# Side-chain substitutions in a minibinder for a histidine phosphatase family protein

The target is a histidine phosphatase family protein from Micromonosporaceae.

Target sequence: MARTLLYLVRHGEQDPALGHSTDGGLSERGRRQADRLGRRLADDVLDHAPQPDEDAVGLRAAVDHFGADSAEDRYELVVTHNFVIGWFVRHVLDAPTWRWMSLNQENCGLTIVRWDTNRPPALVCFNDIGHL

Starting binder sequence: GEVVKVDPEFAIIPLSRNAIDSYTVTVKDENGKILHAAHIFDANVIAIDPRFLEKGKTYDLTVTLFDKNGVIEEFELTVEVE

Computed backbone of the complex, before any changes:
């Protein structure tokens, strides 16, 4: 049976003057962060997945999707927000529900979660900023 | 104030602004009693500690937003816990 690696990335720093645009909201520093992350991941073949809805129903649906058995190894990338990543990490570690508030990461920090068939999920790394 | 519904397991409220420095939030019950207050840095959503929330109850929040120069906005919300 195969494994799934989920790469969770907090989006780059945003420029408040540009508003909430998903296309052009990054500050100059945010663009540099994204470029450095891109170089870090250049040798990985990752399928981009949409970020989950930011409520308990949406987050549990995303966990079910990424944790589902697969015939092939899967490598997926989600660009999302700080607290969404914290919720996933909290879930993987089976910590008390409120603990997602105590898990913080940098813009373009890298977190990796792994599901292996018939094993509990594992946190491979959290908020790795070696590329920044 | 605005009335917002939240999930007690993942209680977040989007901010109207991005890239603030920090915010304070004060959570009050329906009688005006302060249950909790926090100062949160480096965040673009209002996060509410679910330990202070009960399903089916309503809470009043006072939020103050800060940038590096000081207060930029203050507002109140009413939160309904689902």
């Amino acid at each position: 049976m195969a494994r799934t690696l989920l790469y969770l990335v907090r989006h780059g720093e945003q420029d408040p003057a540009l508003g909430h645009s998903t296309d052009g909201g990054l500050s100059e520093r945010g663009r540099r962060q994204a470029d450095r992350l891109g170089r870090r991941l250049a040798d990985d073949v990752l399928d981009h997945a949409p970020q989950p809805d930011e409520d308990a129903v949406g987050l549990r649906a995303a966990v079910d999707h990424f944790g589902a058995d697969s015939a092939e190894d899967r490598y997926e990338l989600v660009v999302t927000h700080n607290f969404v990543i914290g919720w996933f990490v909290r879930h993987v570690l089976d910590a008390p529900t409120w603990r997602w508030m105590s898990l913080n990461q940098e813009n373009c920090g890298l977190t990796i979660v792994r599901w292996d068939t018939n094993r509990p999920p594992a946190l491979v790394c959290f908020n790795d900023i070696g590329h920044l | 104030g605005e009335v917002v519904k939240v999930d007690p397991e993942f209680a977040i409220i989007p901010l109207s602004r991005n890239a603030i420095d920090s915010y304070t939030v004060t959570v009050k019950d329906e009688n005006g009693k302060i249950l909790h207050a926090a100062h949160i840095f480096d965040a673009n959503v209002i996060a509410i500690d679910p330990r202070f929330l009960e399903k089916g109850k309503t809470y009043d929040l006072t939020v103050t937003l800060f940038d590096k120069n000081g207060v930029i906005e203050e507002f109140e919300l009413t939160v309904e816990v689902e």

All structures and effects described here are computed predictions, and none has been checked by experiment.

## E9F

The binder's loop residue Glu9 forms a salt bridge with target Arg60, rests against target Thr97 and makes a backbone hydrogen bond to target Trp100. With phenylalanine here, predicted binding is weaker than for the starting design, which remains the parent sequence, the best so far.

The variant cannot be placed reliably on the target. A likely cause is that an aromatic ring offers Arg60 no negative charge.

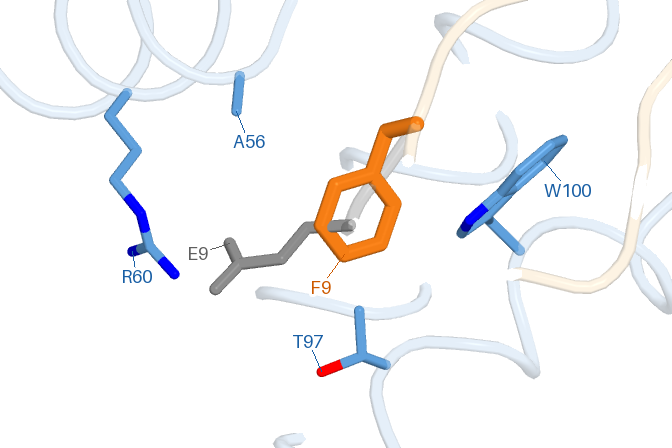
E9F superimposed on the parent's pose near target Ala56, Arg60, Thr97 and Trp100, with the old side chain gray, the new one orange and target residues blue. These views use one predicted model apiece and draw its polar contacts as dashes; a bond that most other predictions lack is treated as absent in the text.

## N18K/R51K

Both positions lie in binder loops. Asn18 hydrogen-bonds to the backbone of target Gly19 and to target His20, which it also leans on, while Arg51 lies against target Trp98. The double lysine variant is predicted to bind more weakly and is set aside.

Its pose is uncertain. Lysine lacks both asparagine's amide and arginine's flat guanidinium group, so either substitution could be responsible.

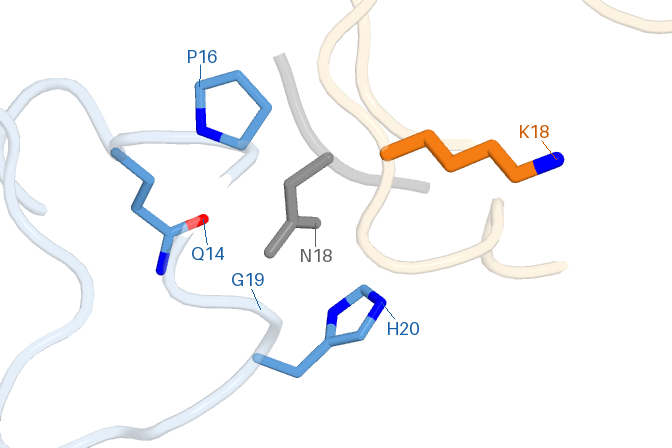
N18K overlaid on the parent's pose, with target Gln14, Pro16, Gly19 and His20.

## A43P

Ala43, in a binder loop, touches target Phe83. Proline at this position gives stronger predicted binding, and the variant becomes the parent sequence.

Pro43 itself makes no lasting contact with the target. Its neighbor Asp42, however, gains a hydrogen bond to target Asn82 and settles against Asn82 and Phe83, while binder Ala19 leaves target Pro16. Proline restricts the backbone and may hold this loop in a shape that presents Asp42 better.

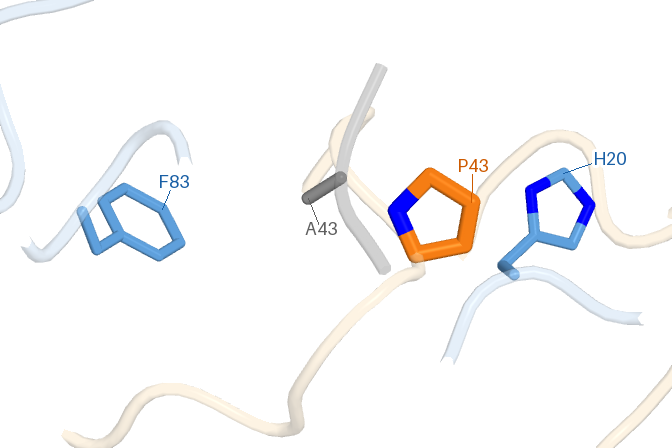
A43P with target His20 and Phe83.

## D42P/P50V

Binder Asp42 pairs with target Arg10 in addition to its contacts with Asn82 and Phe83, and binder Pro50 sits on target Trp98. When one loop gains a proline and the other loses one, predicted binding is much weaker. The parent is kept.

No dependable pose emerges. The variant gives up a charged side chain and alters the backbone freedom of both loops, effects that cannot be separated here.

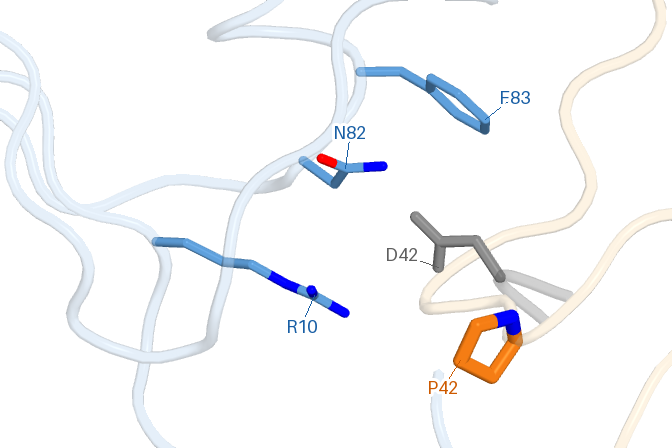
D42P overlaid on the parent's pose, with target Arg10, Asn82 and Phe83.

## R51M

Methionine replaces binder Arg51, the loop residue lying against target Trp98. This variant is predicted to bind far more weakly and is not retained.

Its position on the target is unresolved. Methionine is long enough to reach a tryptophan, but it cannot make the cation–π interaction available to arginine. Since the lysine-containing variant also fell short, the flat shape of the guanidinium may matter as well as its charge.

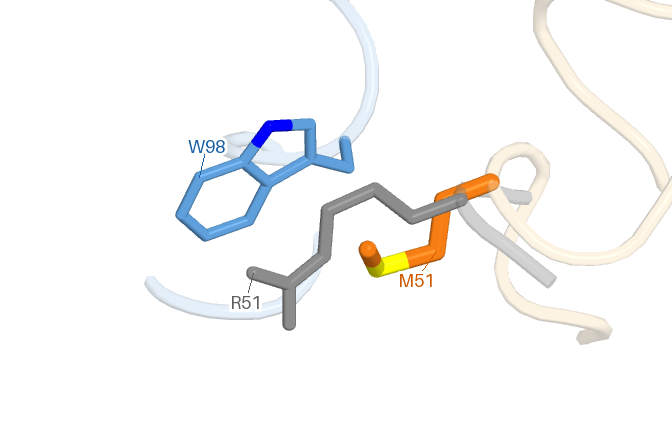
R51M beside target Trp98.

## A11V

Ala11, a binder loop residue, only grazes target Trp100. Enlarging it to valine makes predicted binding much weaker, so alanine stays.

The variant has no well-defined binding mode, and so slight a contact does not explain the loss. A branched side chain might distort the loop carrying binder Glu9 and Phe10.

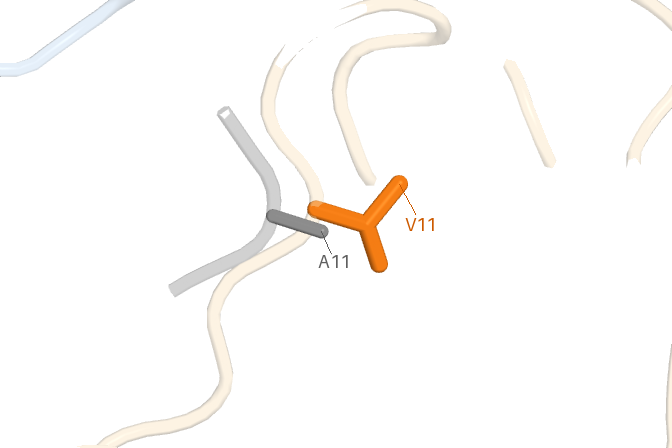
A11V, with no target residue near enough to be drawn.

## F10Y

The binder's loop residue Phe10 nestles among target Glu54, Leu59, Phe83, Val84, Trp87 and Trp100. Tyrosine adds only a hydroxyl group, and the variant is predicted to bind far more weakly. Phenylalanine is retained.

No credible complex is obtained. The pocket is largely hydrophobic, and a hydroxyl pushed into it would probably be crowded or shed its water without finding a suitable partner.

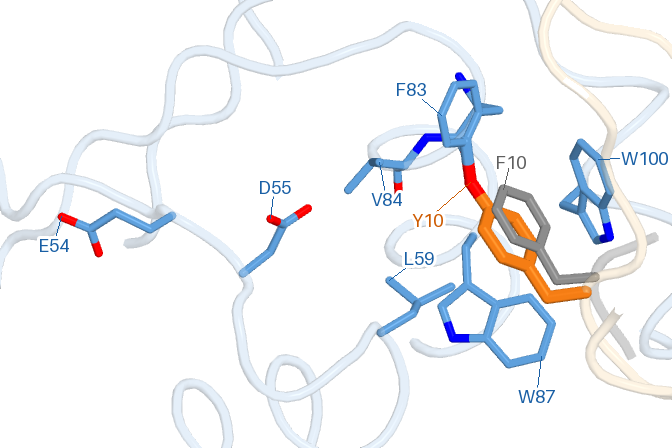
F10Y among target Glu54, Asp55, Leu59, Phe83, Val84, Trp87 and Trp100.

## A47L

From the binder's fifth strand, Ala47 meets the rings of target Phe83 and Trp100. For the leucine variant, predicted binding is much weaker, and the parent stands.

The modelled placement is unreliable. Leucine suits aromatic neighbors chemically, so size is the more likely problem: where a methyl group already reaches the target, a larger side chain can prop the surfaces apart.

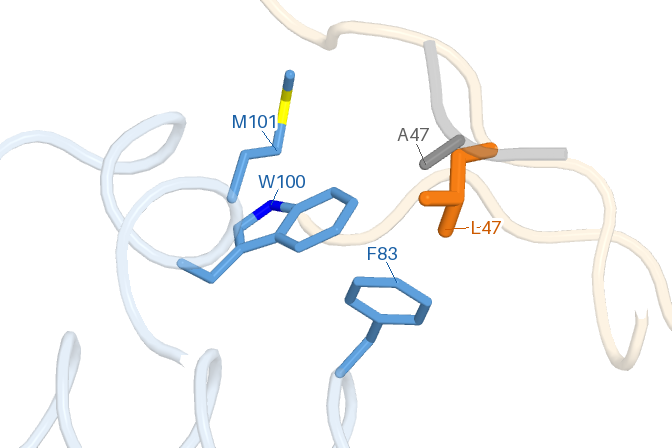
A47L with target Phe83, Trp100 and Met101.

## E9L

In the current parent, binder Glu9 touches target Ala56 as well as keeping its contacts with Arg60, Thr97 and Trp100. Leucine in its place is predicted to bind far more weakly and is dropped.

As with phenylalanine, no clear pose results. Neither an aromatic nor an aliphatic replacement serves, which points to the value of the salt bridge with Arg60.

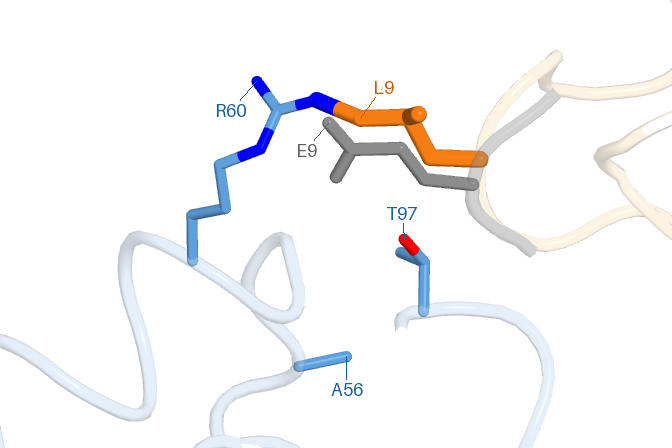
E9L near target Ala56, Arg60 and Thr97.

## R17L

Arg17 lies in a binder loop and only brushes target His20. Predicted binding is much weaker after its substitution by leucine, leaving the parent unchanged.

The variant's orientation is in doubt, and the marginal contact offers little explanation. This position may need a polar or positively charged side chain.

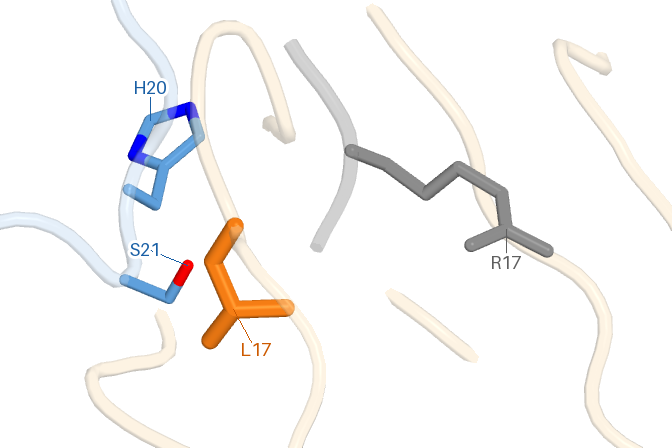
R17L overlaid on the parent's pose, with target His20 and Ser21.

## I48V

The binder's loop residue Ile48 makes only glancing contact with target Trp100 and Met101. Shortened to valine, it yields a variant that is predicted to bind more weakly and is not carried forward.

The complex is again poorly defined. The missing carbon may help support the binder segment that faces these residues, although the contacts do not establish this.

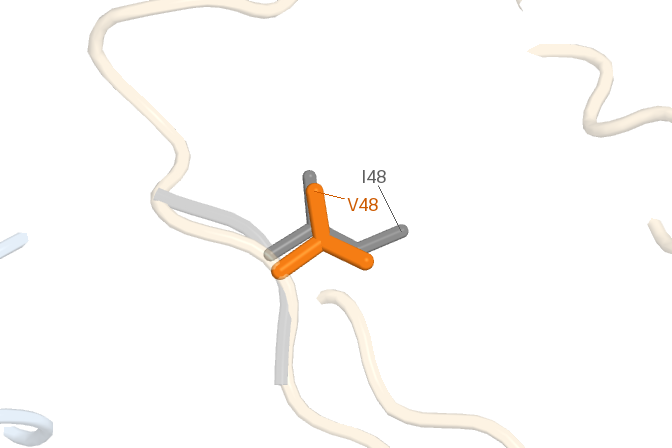
I48V, with no target residue within drawing range.

## P50S

Binder Pro50, on target Trp98, is now substituted on its own, by serine. Predicted binding is far weaker, and proline is kept.

No trustworthy pose is found. Proline both stiffens a loop and presents a ring that stacks well on tryptophan. Serine does neither, and the valine in D42P/P50V lacks the same features.

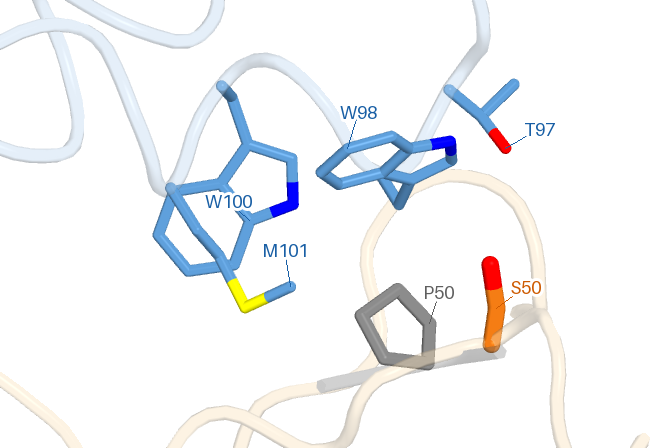
P50S with target Thr97, Trp98, Trp100 and Met101.

## V45H

Val45, on the binder's fifth strand, makes a nonpolar contact with target Phe83. The histidine variant is predicted to bind much more tightly and takes over as the parent sequence.

His45 hydrogen-bonds to target Glu54 and lies against target His81. Elsewhere, binder Phe10, Ile40 and Asn44 gain contact with target Asp55, Phe83 and His81, respectively. Binder Glu9 parts from target Ala56, and binder Asp42 loses its salt bridge to target Arg10 and its packing on Asn82. The imidazole probably suits this polar border of the hydrophobic patch because it can both pack as a ring and donate a hydrogen bond.

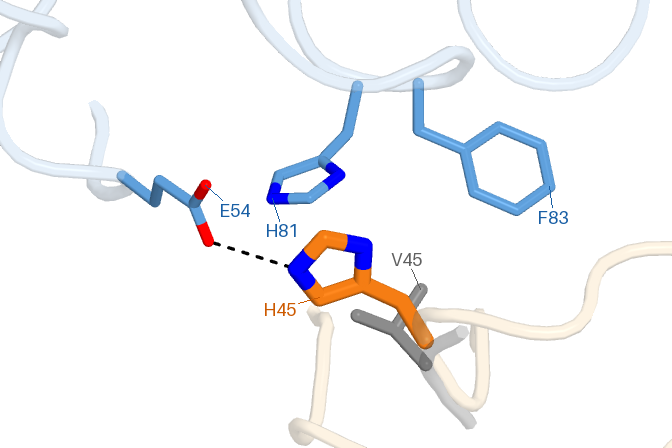
V45H with target Glu54, His81 and Phe83.

## R17K/H36N

Binder Arg17 is still at the fringe of target His20, and His36, on the binder's fourth strand, has no persistent target contact. With lysine and asparagine at these positions, predicted binding is stronger. Both substitutions pass into the parent sequence.

Neither new residue holds a steady contact. Binder Ala19 returns to target Pro16 and binder Asn44 gains a hydrogen bond to target His11, while binder Asp42 loses its bond to target Asn82. Lysine preserves the charge that leucine removed at position 17, but the benefit appears indirect and cannot be assigned to either substitution.

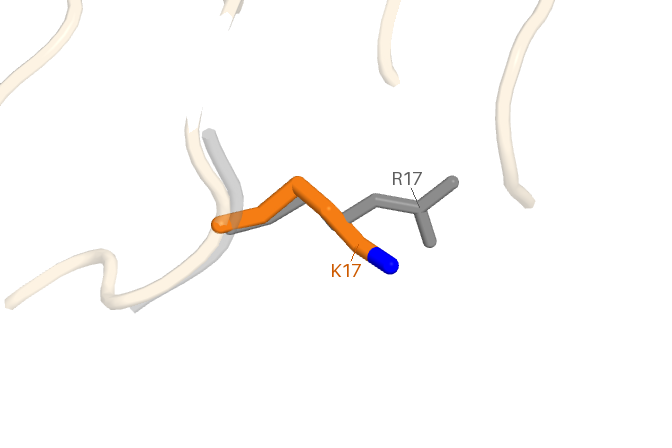
R17K, with no target residue close enough to appear.

## D7Q/L53V

In the binder's loops, Asp7 rests on target Ala56 and Leu53 has no regular contact with the target. The variant carrying glutamine and valine is predicted to bind far more weakly, so neither is adopted.

Gln7 keeps the Ala56 contact and hydrogen-bonds to the backbone of target Ala56 and Val57. Binder Glu9 and Phe10 also reach Ala56, and Glu9 touches target Trp87. However, binder Phe10, Ala19 and Ile40 separate from target Val84, Pro16 and Phe83, respectively. The new contacts may come at the cost of a poorer overall fit, though Val53 could also contribute.

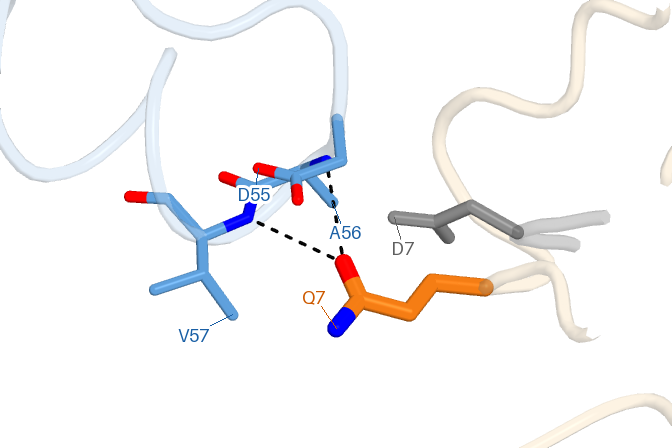
D7Q beside target Asp55, Ala56 and Val57.

## I12V

Ile12, on the binder's second strand, presses against target Trp100. With the smaller valine, predicted binding is much weaker, and isoleucine stays.

Val12 touches both Trp100 and target Phe83. Binder Asp7 and Asp42 form salt bridges with target Arg60 and Arg10, and binder Phe41 meets target Met101. Meanwhile binder Ile40 loses Phe83, and binder Asn44 loses target His11 and His81. The shorter side chain seems to let the binder shift, and the added salt bridges evidently do not compensate.

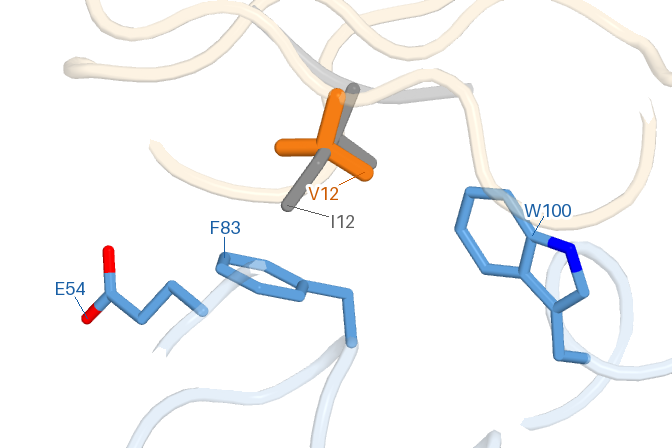
I12V with target Glu54, Phe83 and Trp100.

## R51A

Binder Arg51, still against target Trp98, is cut back to alanine. The variant is predicted to bind far more weakly and is discarded.

Ala51 makes no sustained contact, and the adjacent Pro50 loses the contact it has in the parent with target Trp100. Taken with the methionine and lysine variants, this suggests that arginine's particular fit against Trp98 anchors the loop.

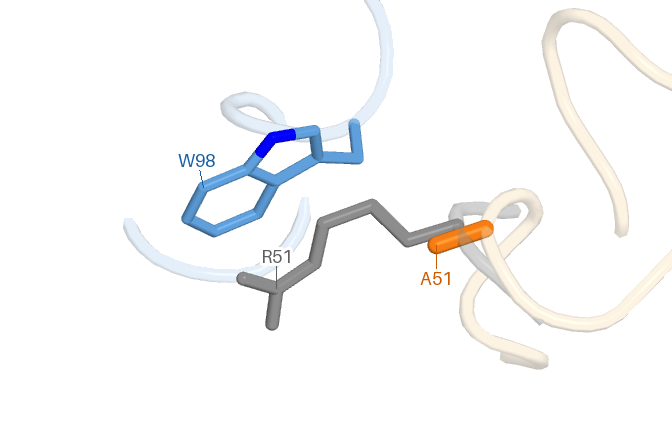
R51A beside target Trp98.

## I34V

Ile34 occupies a binder loop with no consistent target contact. Valine leaves predicted binding essentially unchanged, and the parent is retained.

Val34 likewise stays clear of the target. The same small truncation that is costly at binder positions 12 and 48 seems to be tolerated away from the interface.

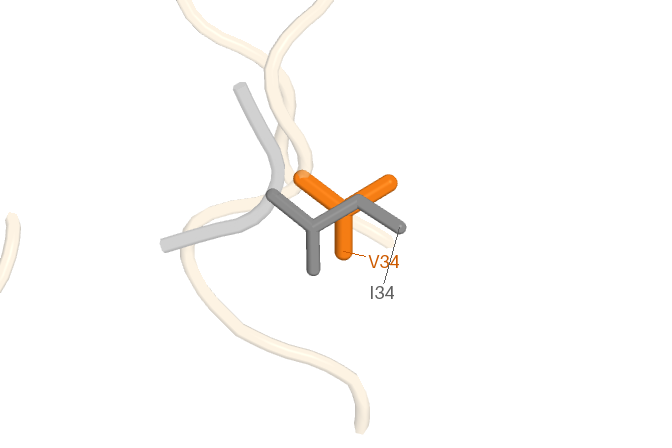
I34V, with no target residue close enough to be shown.

## D7F

Binder Asp7, in its loop beside target Ala56, is replaced by phenylalanine. Predicted binding is much weaker, and aspartate remains.

Phe7 covers target Ala56 and Val57, binder Ile12 gains target Phe83, and binder Asn44 packs and hydrogen-bonds with target His20. Yet the Phe10–Val84, Ala19–Pro16 and Ile40–Phe83 contacts between binder and target disappear, just as in D7Q/L53V. A larger, uncharged residue here may lever the binder out of its preferred seat.

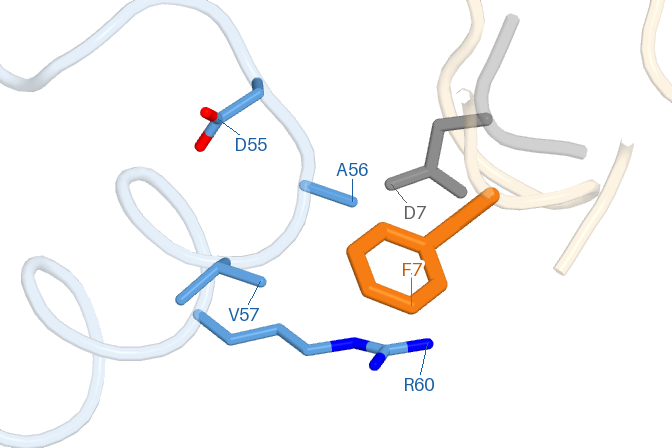
D7F near target Asp55, Ala56, Val57 and Arg60.

## The resulting design

The best design overall is R17K/H36N/A43P/V45H. It has a confidently modelled interface and is predicted to bind much more tightly than the starting design.

Final binder sequence: GEVVKVDPEFAIIPLSKNAIDSYTVTVKDENGKILNAAHIFDPNHIAIDPRFLEKGKTYDLTVTLFDKNGVIEEFELTVEVE

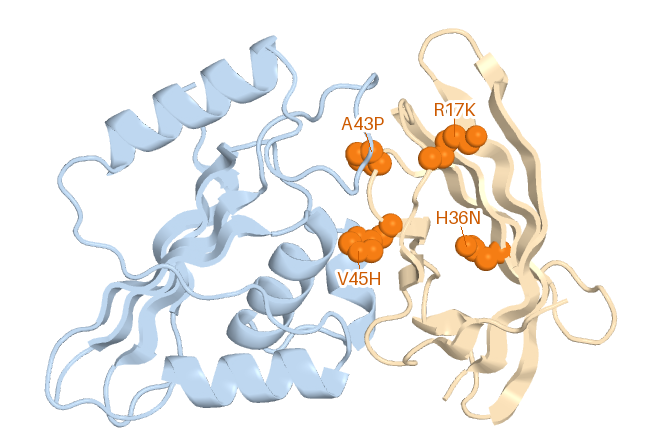
The whole final complex, with the target pale blue, the binder pale orange and the side chains that differ from the start as orange spheres.

## What the predictions favor against this target

The interface centers on the target's hydrophobic surface around Phe83, Trp87 and Trp100. The predictions favor a binder with phenylalanine at position 10 to fill the pocket, isoleucine at 12 against Trp100, and a small alanine at 47 over Phe83 and Trp100. Binder Pro50 and Arg51 cover target Trp98, with binder Asp49 alongside on target Met101.

At the polar margins, the preferred binder residues are glutamate at 9, paired with target Arg60, and histidine at 45, bonded to target Glu54 and packed on His81. In the final model, binder Asn44 adds hydrogen bonds to target His11 and Gln14. Proline at binder position 43 appears to help by shaping its loop, and position 17 fares better with a positive charge than with leucine.

The predictions argue against a hydroxyl on binder Phe10, extra bulk at positions 7, 11 or 47, shortening Ile12 or Ile48, and replacing Glu9, Pro50 or Arg51. New hydrogen bonds or salt bridges are no guarantee of tighter predicted binding when they displace the contacts that already seat the binder.